Q: The target is UDP-4-amino-4,6-dideoxy-N-acetyl-beta-L-altrosamine N-acetyltransferase from Methanohalophilus, possibly just one domain of it. What chemical problem does the site pose for a nanobody?

A: It mixes greasy side chains with lysines and aspartates, across helices, loops and strands. A binder has to cover the nonpolar surface without stranding charged groups away from water. All the structures and outcomes here come from computation, and none from experiment.

Q: The target sequence is: MEILGILKSNIKLDDFELINYLNLSTTEKEMVRTWRNLEDVRKWMYNDHIISKEEHSTFLDKLHIDCSNFYWLVRHIENGYLGVLSINKVDLKNKHAYFGTYANPESKILGKGYLLDKLAIKLAFNEINLHSLKLEVIEKNKGVIFLHKKVGFEIEGKLKEYVLKKGQWENVVVMGILNRK

The starting nanobody is: QVQLQESGGGLVQPGGSLRLSCAASGFTLPIDSFGWFRQAPGKEREFVAASFPIYDATNYADSVKGRFTISTDNAKNTVYLQMNSLNSGDTAVYYCAAITIDFLGGGRQKQLGYWGQGTQVTVSS

Predicted structure:
Amino acid sequence: MEILGILKSNIKLDDFELINYLNLSTTEKEMVRTWRNLEDVRKWMYNDHIISKEEHSTFLDKLHIDCSNFYWLVRHIENGYLGVLSINKVDLKNKHAYFGTYANPESKILGKGYLLDKLAIKLAFNEINLHSLKLEVIEKNKGVIFLHKKVGFEIEGKLKEYVLKKGQWENVVVMGILNRK
Amino acid sequence: QVQLQESGGGLVQPGGSLRLSCAASGFTLPIDSFGWFRQAPGKEREFVAASFPIYDATNYADSVKGRFTISTDNAKNTVYLQMNSLNSGDTAVYYCAAITIDFLGGGRQKQLGYWGQGTQVTVSS
């Protein structure tokens, strides 16, 4: 079983190709950096720093030897790029991880967030057989919390005043889903 | 203090071989992964090879597969890169890298990355 090999590879799921960040083209590298730097994406991240080309290049280099964090650019076979999906803090002994997503703001695909969540669950539960998947979301992002509930995540806790953003302490909600095969 | 020290670089003819070593010292946590990267003058740094001891797994850049072999000696905290069938495209400064994972409690973890200072490999006819 080569779970690490799967996590460092491109993956085909349904009508989507998950392009591992290790295999991004030059154009794709700049595209995902640009998306991450958009205000609509940054405002929901813990760190809303603008990521430079040099910082991004250093991050991509490190992914070659990272054994806990994995990133994919998600592309629909007919309808173009959907967004980004990550699996983070992977613990294969306890079979759990966290995940993150953000959508391509220019995509016309309906239900982008729902689709990204469903793909993350398929990857985590079907491809690498984790027992649970967790996420953290800023409490004010009520729409995303509702979306995660719709997909099957349940609230597991609240981290009070956990992050400082623009001079304001923000609560963070922890949500999880179990693999009940 | 934490250090990665590369050695074994030098001048070699095309078709020749070199073995690089990277000794890790001062680490208080197990090293979770080792890597080799290289940088030729005027080019961006590129990945060469990685070892993941916990998974008993390795990974290689396409340009070196079948010619280079990464290995580790856990007792010495040392990673090696055996480089065979060298060609001019392999000329670069080679850097060792390492990652440790520090668990902070509550399901959180922190990755710490380390780089060596590099060793020059020159392939010249």

Numbering runs sequentially along each chain, without an antibody scheme. How do the two meet?

A: The nanobody's three binding loops, CDR1 to CDR3, contact the target, and its framework residues Phe37 and Phe47 lie against a helix that carries the target's Asp61, Lys62, His64 and Ile65. Each variant is built on the best design so far, the incumbent, and compared with it.

Q: The binder's Asp32, in CDR1, only grazes the target's Cys67. Give me a call on Asp32→Glu: keep, cut, or indifferent?

A: Keep; predicted binding improves, and this becomes the incumbent. Glu32 has the same charge and a longer reach, yet still only grazes Cys67. Elsewhere, the binder's Ile99 gains contact with the target's Asp66, and its Gln109 loses a hydrogen bond to Ser68. These shifts do not clearly explain the gain.

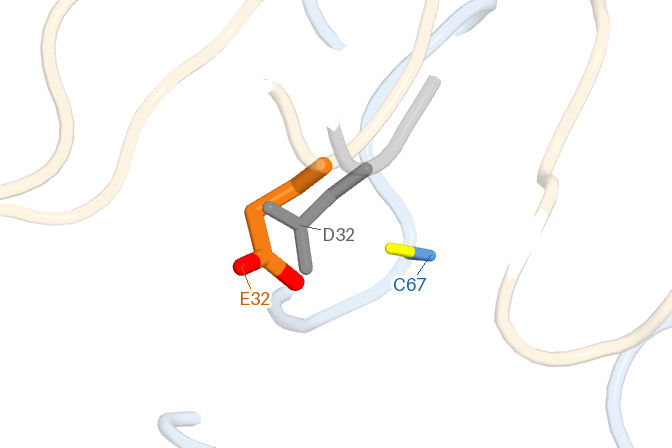
Asp32→Glu beside Cys67, with the old side chain in gray, the new one in orange and the target's residues in blue. Here and below, any dashes link polar atoms that lie close in one sampled model; the text goes by what most predictions agree on, which may be fewer bonds.

Q: Phe52, in the binder's CDR2, rests against the target's Leu4, Lys8, Ile65 and Cys67. What does Phe52→Ser do to binding?

A: It is predicted to weaken binding, so Phe52 stays. Serine retains only a faint contact with Cys67. The binder's Glu32 now lies against Cys67 and hydrogen-bonds to its backbone, but also comes near the like-charged Asp66. The likely cost is the lost ring, which covers a nonpolar patch too broad for serine.

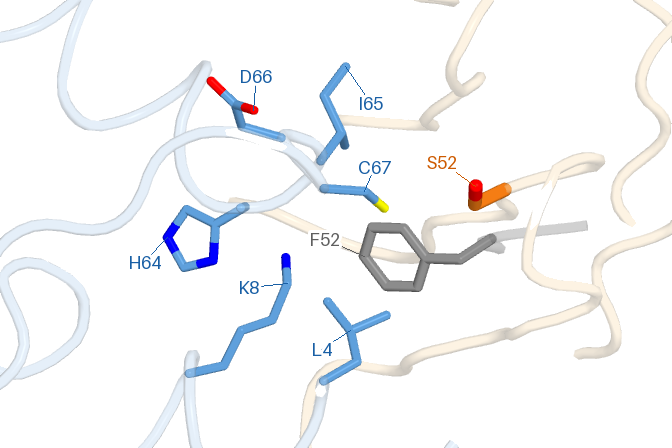
Phe52→Ser with the target's Leu4, Lys8, His64, Ile65, Asp66 and Cys67.

Q: Gly35, in the binder's CDR1, just brushes the target's Ile65. Which direction does binding move with Gly35→Asp?

A: Sharply downward in the prediction, and the mutation is dropped. No reliable pose emerges, so there are no new contacts to read. Glycine has no side chain, and there may be no room for one beside Ile65.

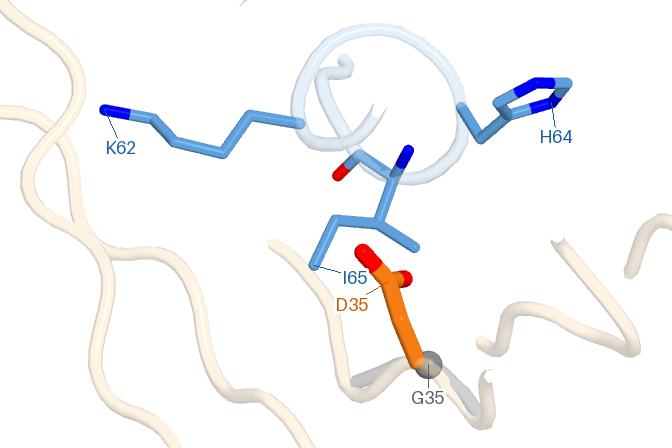
Gly35→Asp laid onto the earlier design's pose, with the target's Lys62, His64 and Ile65.

Q: The binder's Gly113, in CDR3, makes no consistent contact with the target. Keep, cut, or indifferent on Gly113→Tyr?

A: Indifferent; modelled binding is about flat, and the incumbent stands. Tyrosine reaches the target's Lys62, while the binder's Ile99 loses its contact with Asp66. A ring evidently fits here, but the gain and loss may cancel.

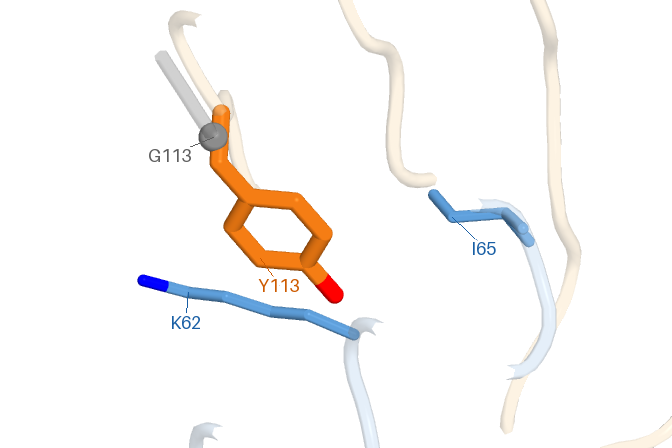
Gly113→Tyr with the target's Lys62 and Ile65.

Q: Tyr55, in the binder's CDR2, lies against the target's Met1, Leu4, Cys67 and Leu92. What does Tyr55→His do?

A: Nothing notable; predicted binding holds steady, and Tyr55 remains. The smaller, more polar ring keeps Leu4 and Cys67 but gives up Met1 and Leu92, which suggests that those last contacts add little.

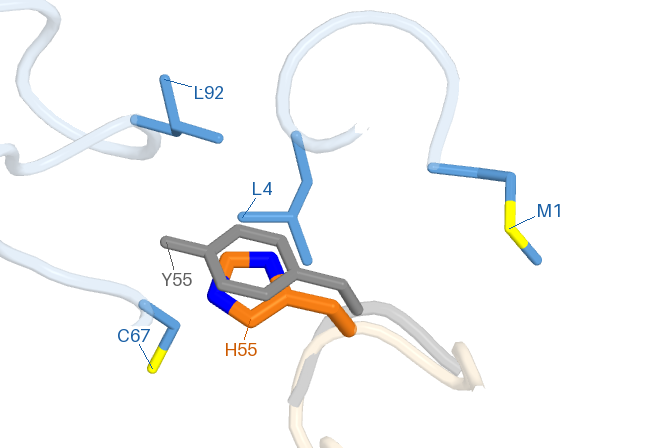
Tyr55→His with the target's Met1, Leu4, Cys67 and Leu92.

Q: The binder's Phe52 covers the target's Leu4, Lys8, Ile65 and Cys67, and its Ile99, in CDR3, touches Ile65 and Asp66. Which way does binding move with Phe52→Tyr/Ile99→Leu?

A: Upward, by the prediction, and both mutations enter the incumbent. Tyr52 preserves the ring's contacts and adds a hydrogen bond to the backbone of the target's His64. Leu99, branched differently from isoleucine, keeps Ile65 and Asp66 and also reaches Lys62. The binder's Glu32 settles against Cys67 and bonds to its backbone, though near Asp66's like charge. A satisfied hydroxyl and a closer nonpolar fit could each help, but neither mutation is tested alone.

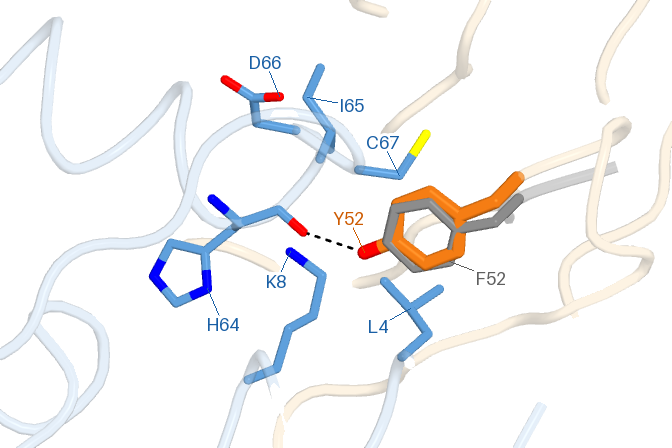
Phe52→Tyr with the target's Leu4, Lys8, His64, Ile65, Asp66 and Cys67.

Q: In the binder's CDR3, Arg108 forms a salt bridge with the target's Glu136, leans on and hydrogen-bonds to Tyr162, and sits near the like-charged Lys89. Gln109 rests on Lys89. What is the call on Arg108→Val/Gln109→Lys?

A: Indifferent; computed binding is much the same, so neither is adopted. Val108 only skims Lys89, and Lys109 skims Ser68 and Lys89. Losing a salt bridge can be cheap when water replaces the partners, and removing arginine's repulsion may compensate, although the new lysine is positive too. The separate effects are unknown.

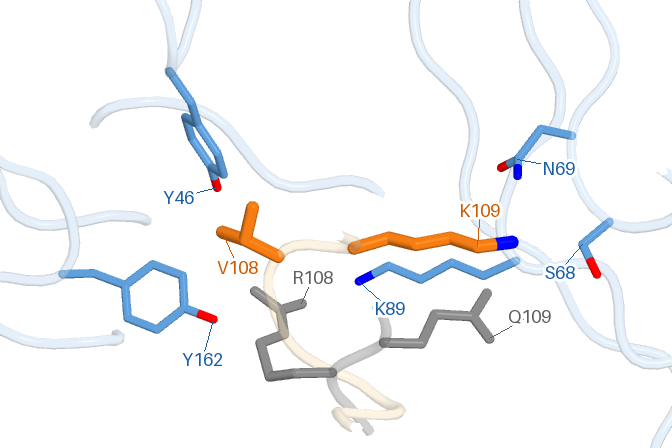
Arg108→Val/Gln109→Lys, with the old binder laid onto the new pose, near the target's Ser68, Lys89 and Tyr162.

Q: The binder's Gly35 and its CDR3 residue Ala98 each lightly touch the target's Ile65. What does Gly35→Tyr/Ala98→Lys do to binding?

A: It greatly weakens predicted binding, and both are discarded. The model finds no convincing pose. Two small residues become large beside the same target side chain, so crowding is plausible, but this variant cannot apportion the blame.

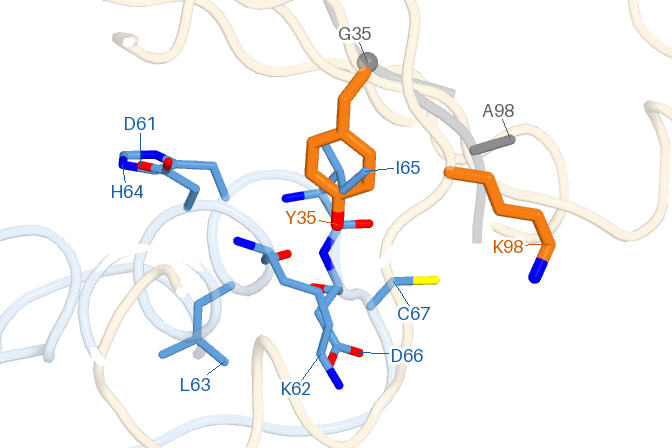
Gly35→Tyr/Ala98→Lys laid onto the earlier design's pose, with the target's residues from Asp61 to Cys67.

Q: Again starting from the binder's Gly35, at the edge of the target's Ile65, which direction does binding move with Gly35→Leu?

A: Far downward in the model, with no dependable pose, so glycine stays. Leucine would ordinarily suit an isoleucine neighbor. Since it fares badly just as aspartate does, size looks a likelier problem than charge.

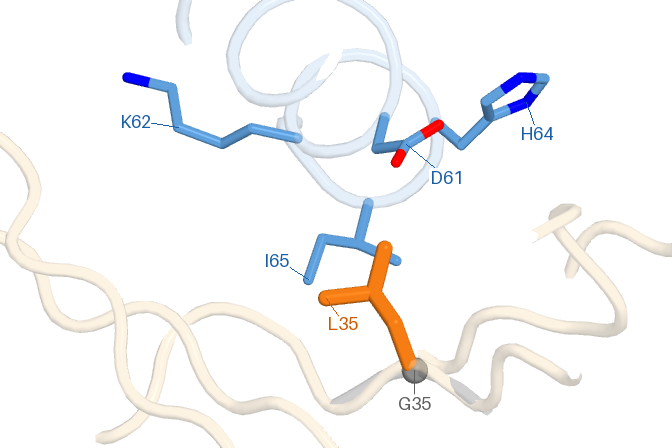
Gly35→Leu laid onto the earlier design's pose, with the target's Asp61, Lys62, His64 and Ile65.

Q: And Gly35→Tyr alone, at that same light contact with the target's Ile65: keep, cut, or indifferent?

A: Cut; predicted binding worsens greatly, again without a trustworthy pose. Tyrosine is enough to do the damage, so Ala98→Lys remains unjudged. Acidic, aliphatic and aromatic replacements all fare alike, suggesting that Ile65 needs the space glycine leaves, or that the nanobody's own structure needs glycine here.

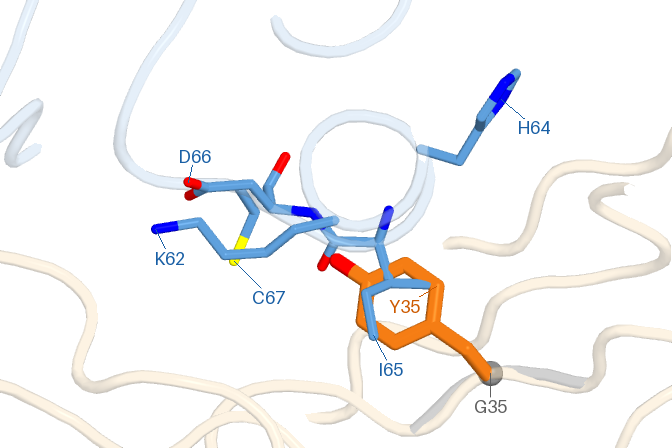
Gly35→Tyr laid onto the earlier design's pose, with the target's Lys62, His64, Ile65, Asp66 and Cys67.

Q: Ile54, in the binder's CDR2, makes glancing contact with the target's Cys67. What does Ile54→Phe do?

A: Little; modelled binding holds steady, and the incumbent is unchanged. The ring finds no lasting contact. The binder's Glu32 loses hydrogen bonds to the backbone of the target's Cys67 and Ser68, while its Arg108 is no longer close to Lys89. Position 54 is probably too peripheral for extra bulk to help.

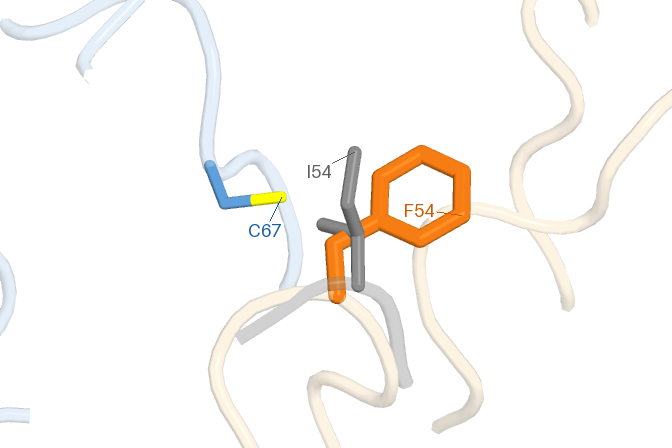
Ile54→Phe with the target's Cys67.

Q: Gln111, in the binder's CDR3, hydrogen-bonds to the target's Lys62 and Asp66. Which way does binding move with Gln111→Glu?

A: Downward, as predicted, so Gln111 stays. Glutamate loses both bonds and lies against the target's Phe59 instead. The binder's Arg108 also loses its links to Glu136 and Tyr162, along with its proximity to Lys89. Glutamine's amide can both donate and accept hydrogen bonds, which suits a lysine and an aspartate together. A carboxylate only accepts, and repulsion from Asp66 may displace the loop.

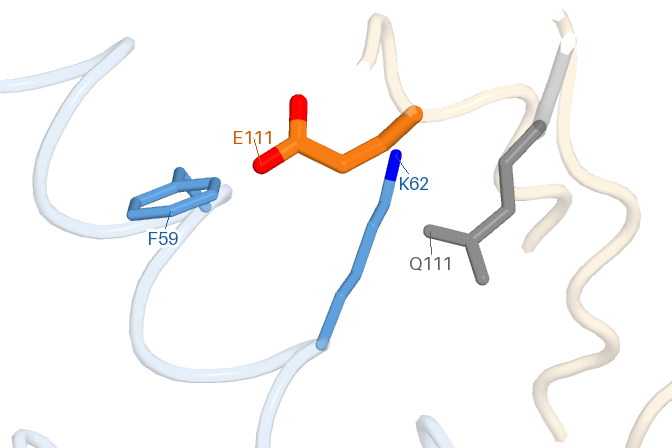
Gln111→Glu, with the old binder laid onto the new pose, near the target's Phe59 and Lys62.

Q: The binder's Ala50, in CDR2, sits against the target's Ile65, and its Leu99 against Lys62, Ile65 and Asp66. Give me a call on Ala50→Val/Leu99→Tyr.

A: Cut; expected binding is far worse, and no credible pose is found. Both mutations add bulk where the binder already meets Ile65, so either or both could overfill the space.

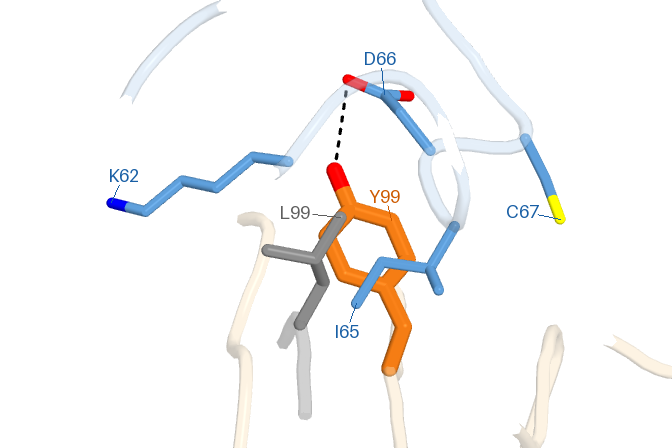
Leu99→Tyr with the target's Lys62, Ile65, Asp66 and Cys67.

Q: What does Ala50→Leu do by itself, replacing the binder's methyl group against the target's Ile65?

A: It weakens predicted binding severely, leaves the pose uncertain, and is dropped. Alanine probably fills the available space already. That makes valine a reasonable suspect in the previous variant, without clearing Tyr99.

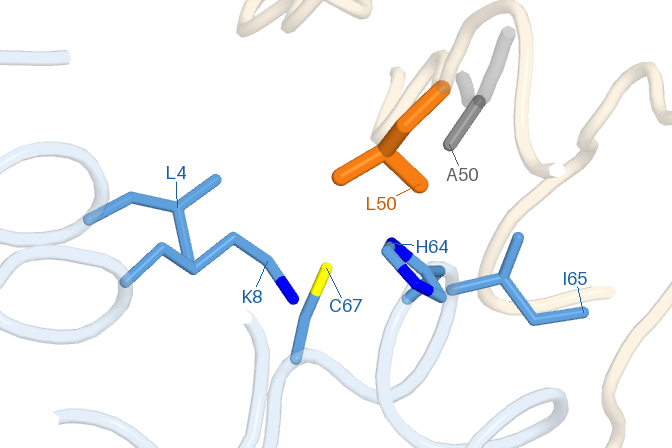
Ala50→Leu with the target's Leu4, Lys8, His64, Ile65 and Cys67.

Q: The binder's Gly113 still has no regular partner on the target. Which direction does binding move with Gly113→Phe?

A: Upward in the prediction, making this the incumbent. The ring lies against the target's Thr58, Lys62 and Ile65, apparently covering helix surface that glycine leaves open. The binder's Glu32 loses its contacts with Cys67, but also its unfavorable closeness to Asp66. Tyrosine here reaches only Lys62, perhaps because its hydroxyl hinders a snug fit. However, that variant lacks Tyr52 and Leu99, so the hydroxyl is not the only difference.

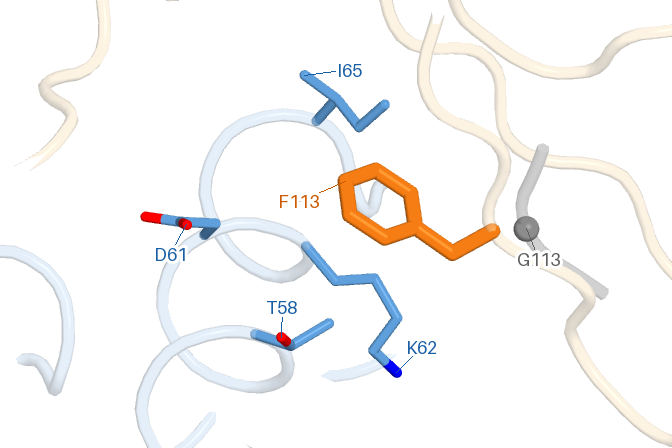
Gly113→Phe with the target's Thr58, Asp61, Lys62 and Ile65.

Q: Ser33, in the binder's CDR1, touches the target's Ile65 and hydrogen-bonds to its backbone. Keep, cut, or indifferent on Ser33→Thr?

A: Indifferent; predicted binding is essentially flat, and Ser33 remains. Threonine preserves both interactions, presumably because it retains the hydroxyl, and its extra methyl finds no new partner.

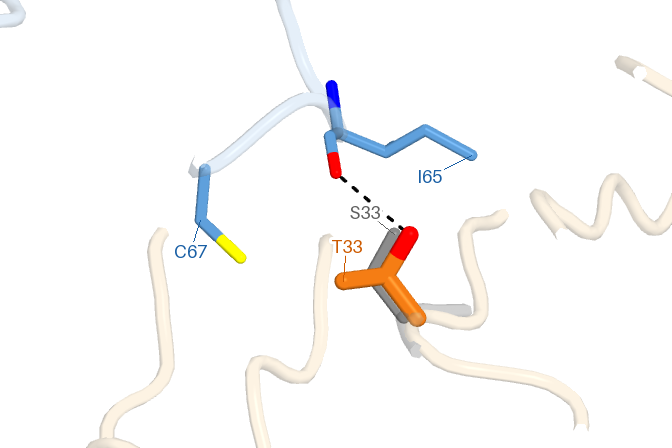
Ser33→Thr with the target's Ile65 and Cys67.

Q: Which design is best overall?

A: The one carrying Asp32→Glu/Phe52→Tyr/Ile99→Leu/Gly113→Phe. It is predicted to bind far better than the start, with a confidently modelled interface.

Its sequence is: QVQLQESGGGLVQPGGSLRLSCAASGFTLPIESFGWFRQAPGKEREFVAASYPIYDATNYADSVKGRFTISTDNAKNTVYLQMNSLNSGDTAVYYCAALTIDFLGGGRQKQLFYWGQGTQVTVSS

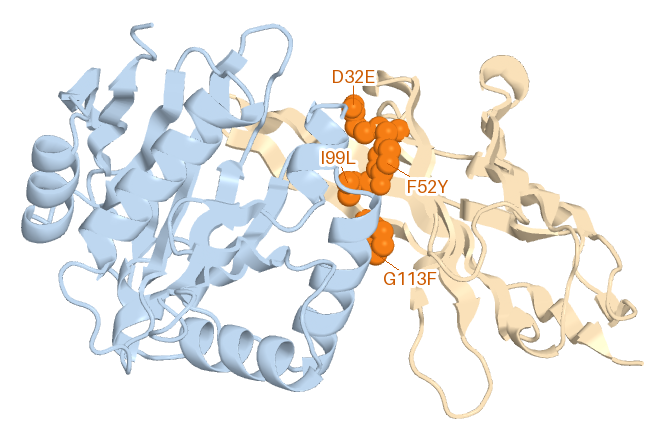
The whole final complex, with the target in pale blue, the binder in pale orange and the side chains that differ from the start as orange spheres.

Q: What does this target want from a binder?

A: The predictions favor a close enclosure of the target's Ile65 and its helix. On the binder, that means an aromatic ring at 52, with tyrosine able to bond to the backbone of His64, an aliphatic residue such as leucine at 99, and phenylalanine at 113. The framework's Phe37, Phe47 and Trp115 also lie against the helix, though their roles are untested.

They favor a small hydroxyl residue at 33 for the backbone of Ile65, and a neutral amide at 111, which in the final design bonds to the target's Lys62, Asp66 and Asn69. Glutamate is preferred to aspartate at 32, for unclear reasons. Positions 54, 55, 108 and 109 tolerate the changes tried.

They disfavor enlarging Gly35 or Ala50, losing the ring at 52, and putting a negative charge at 111. Added bulk appears to help where it covers open target surface, and to hurt where the fit around Ile65 is already tight.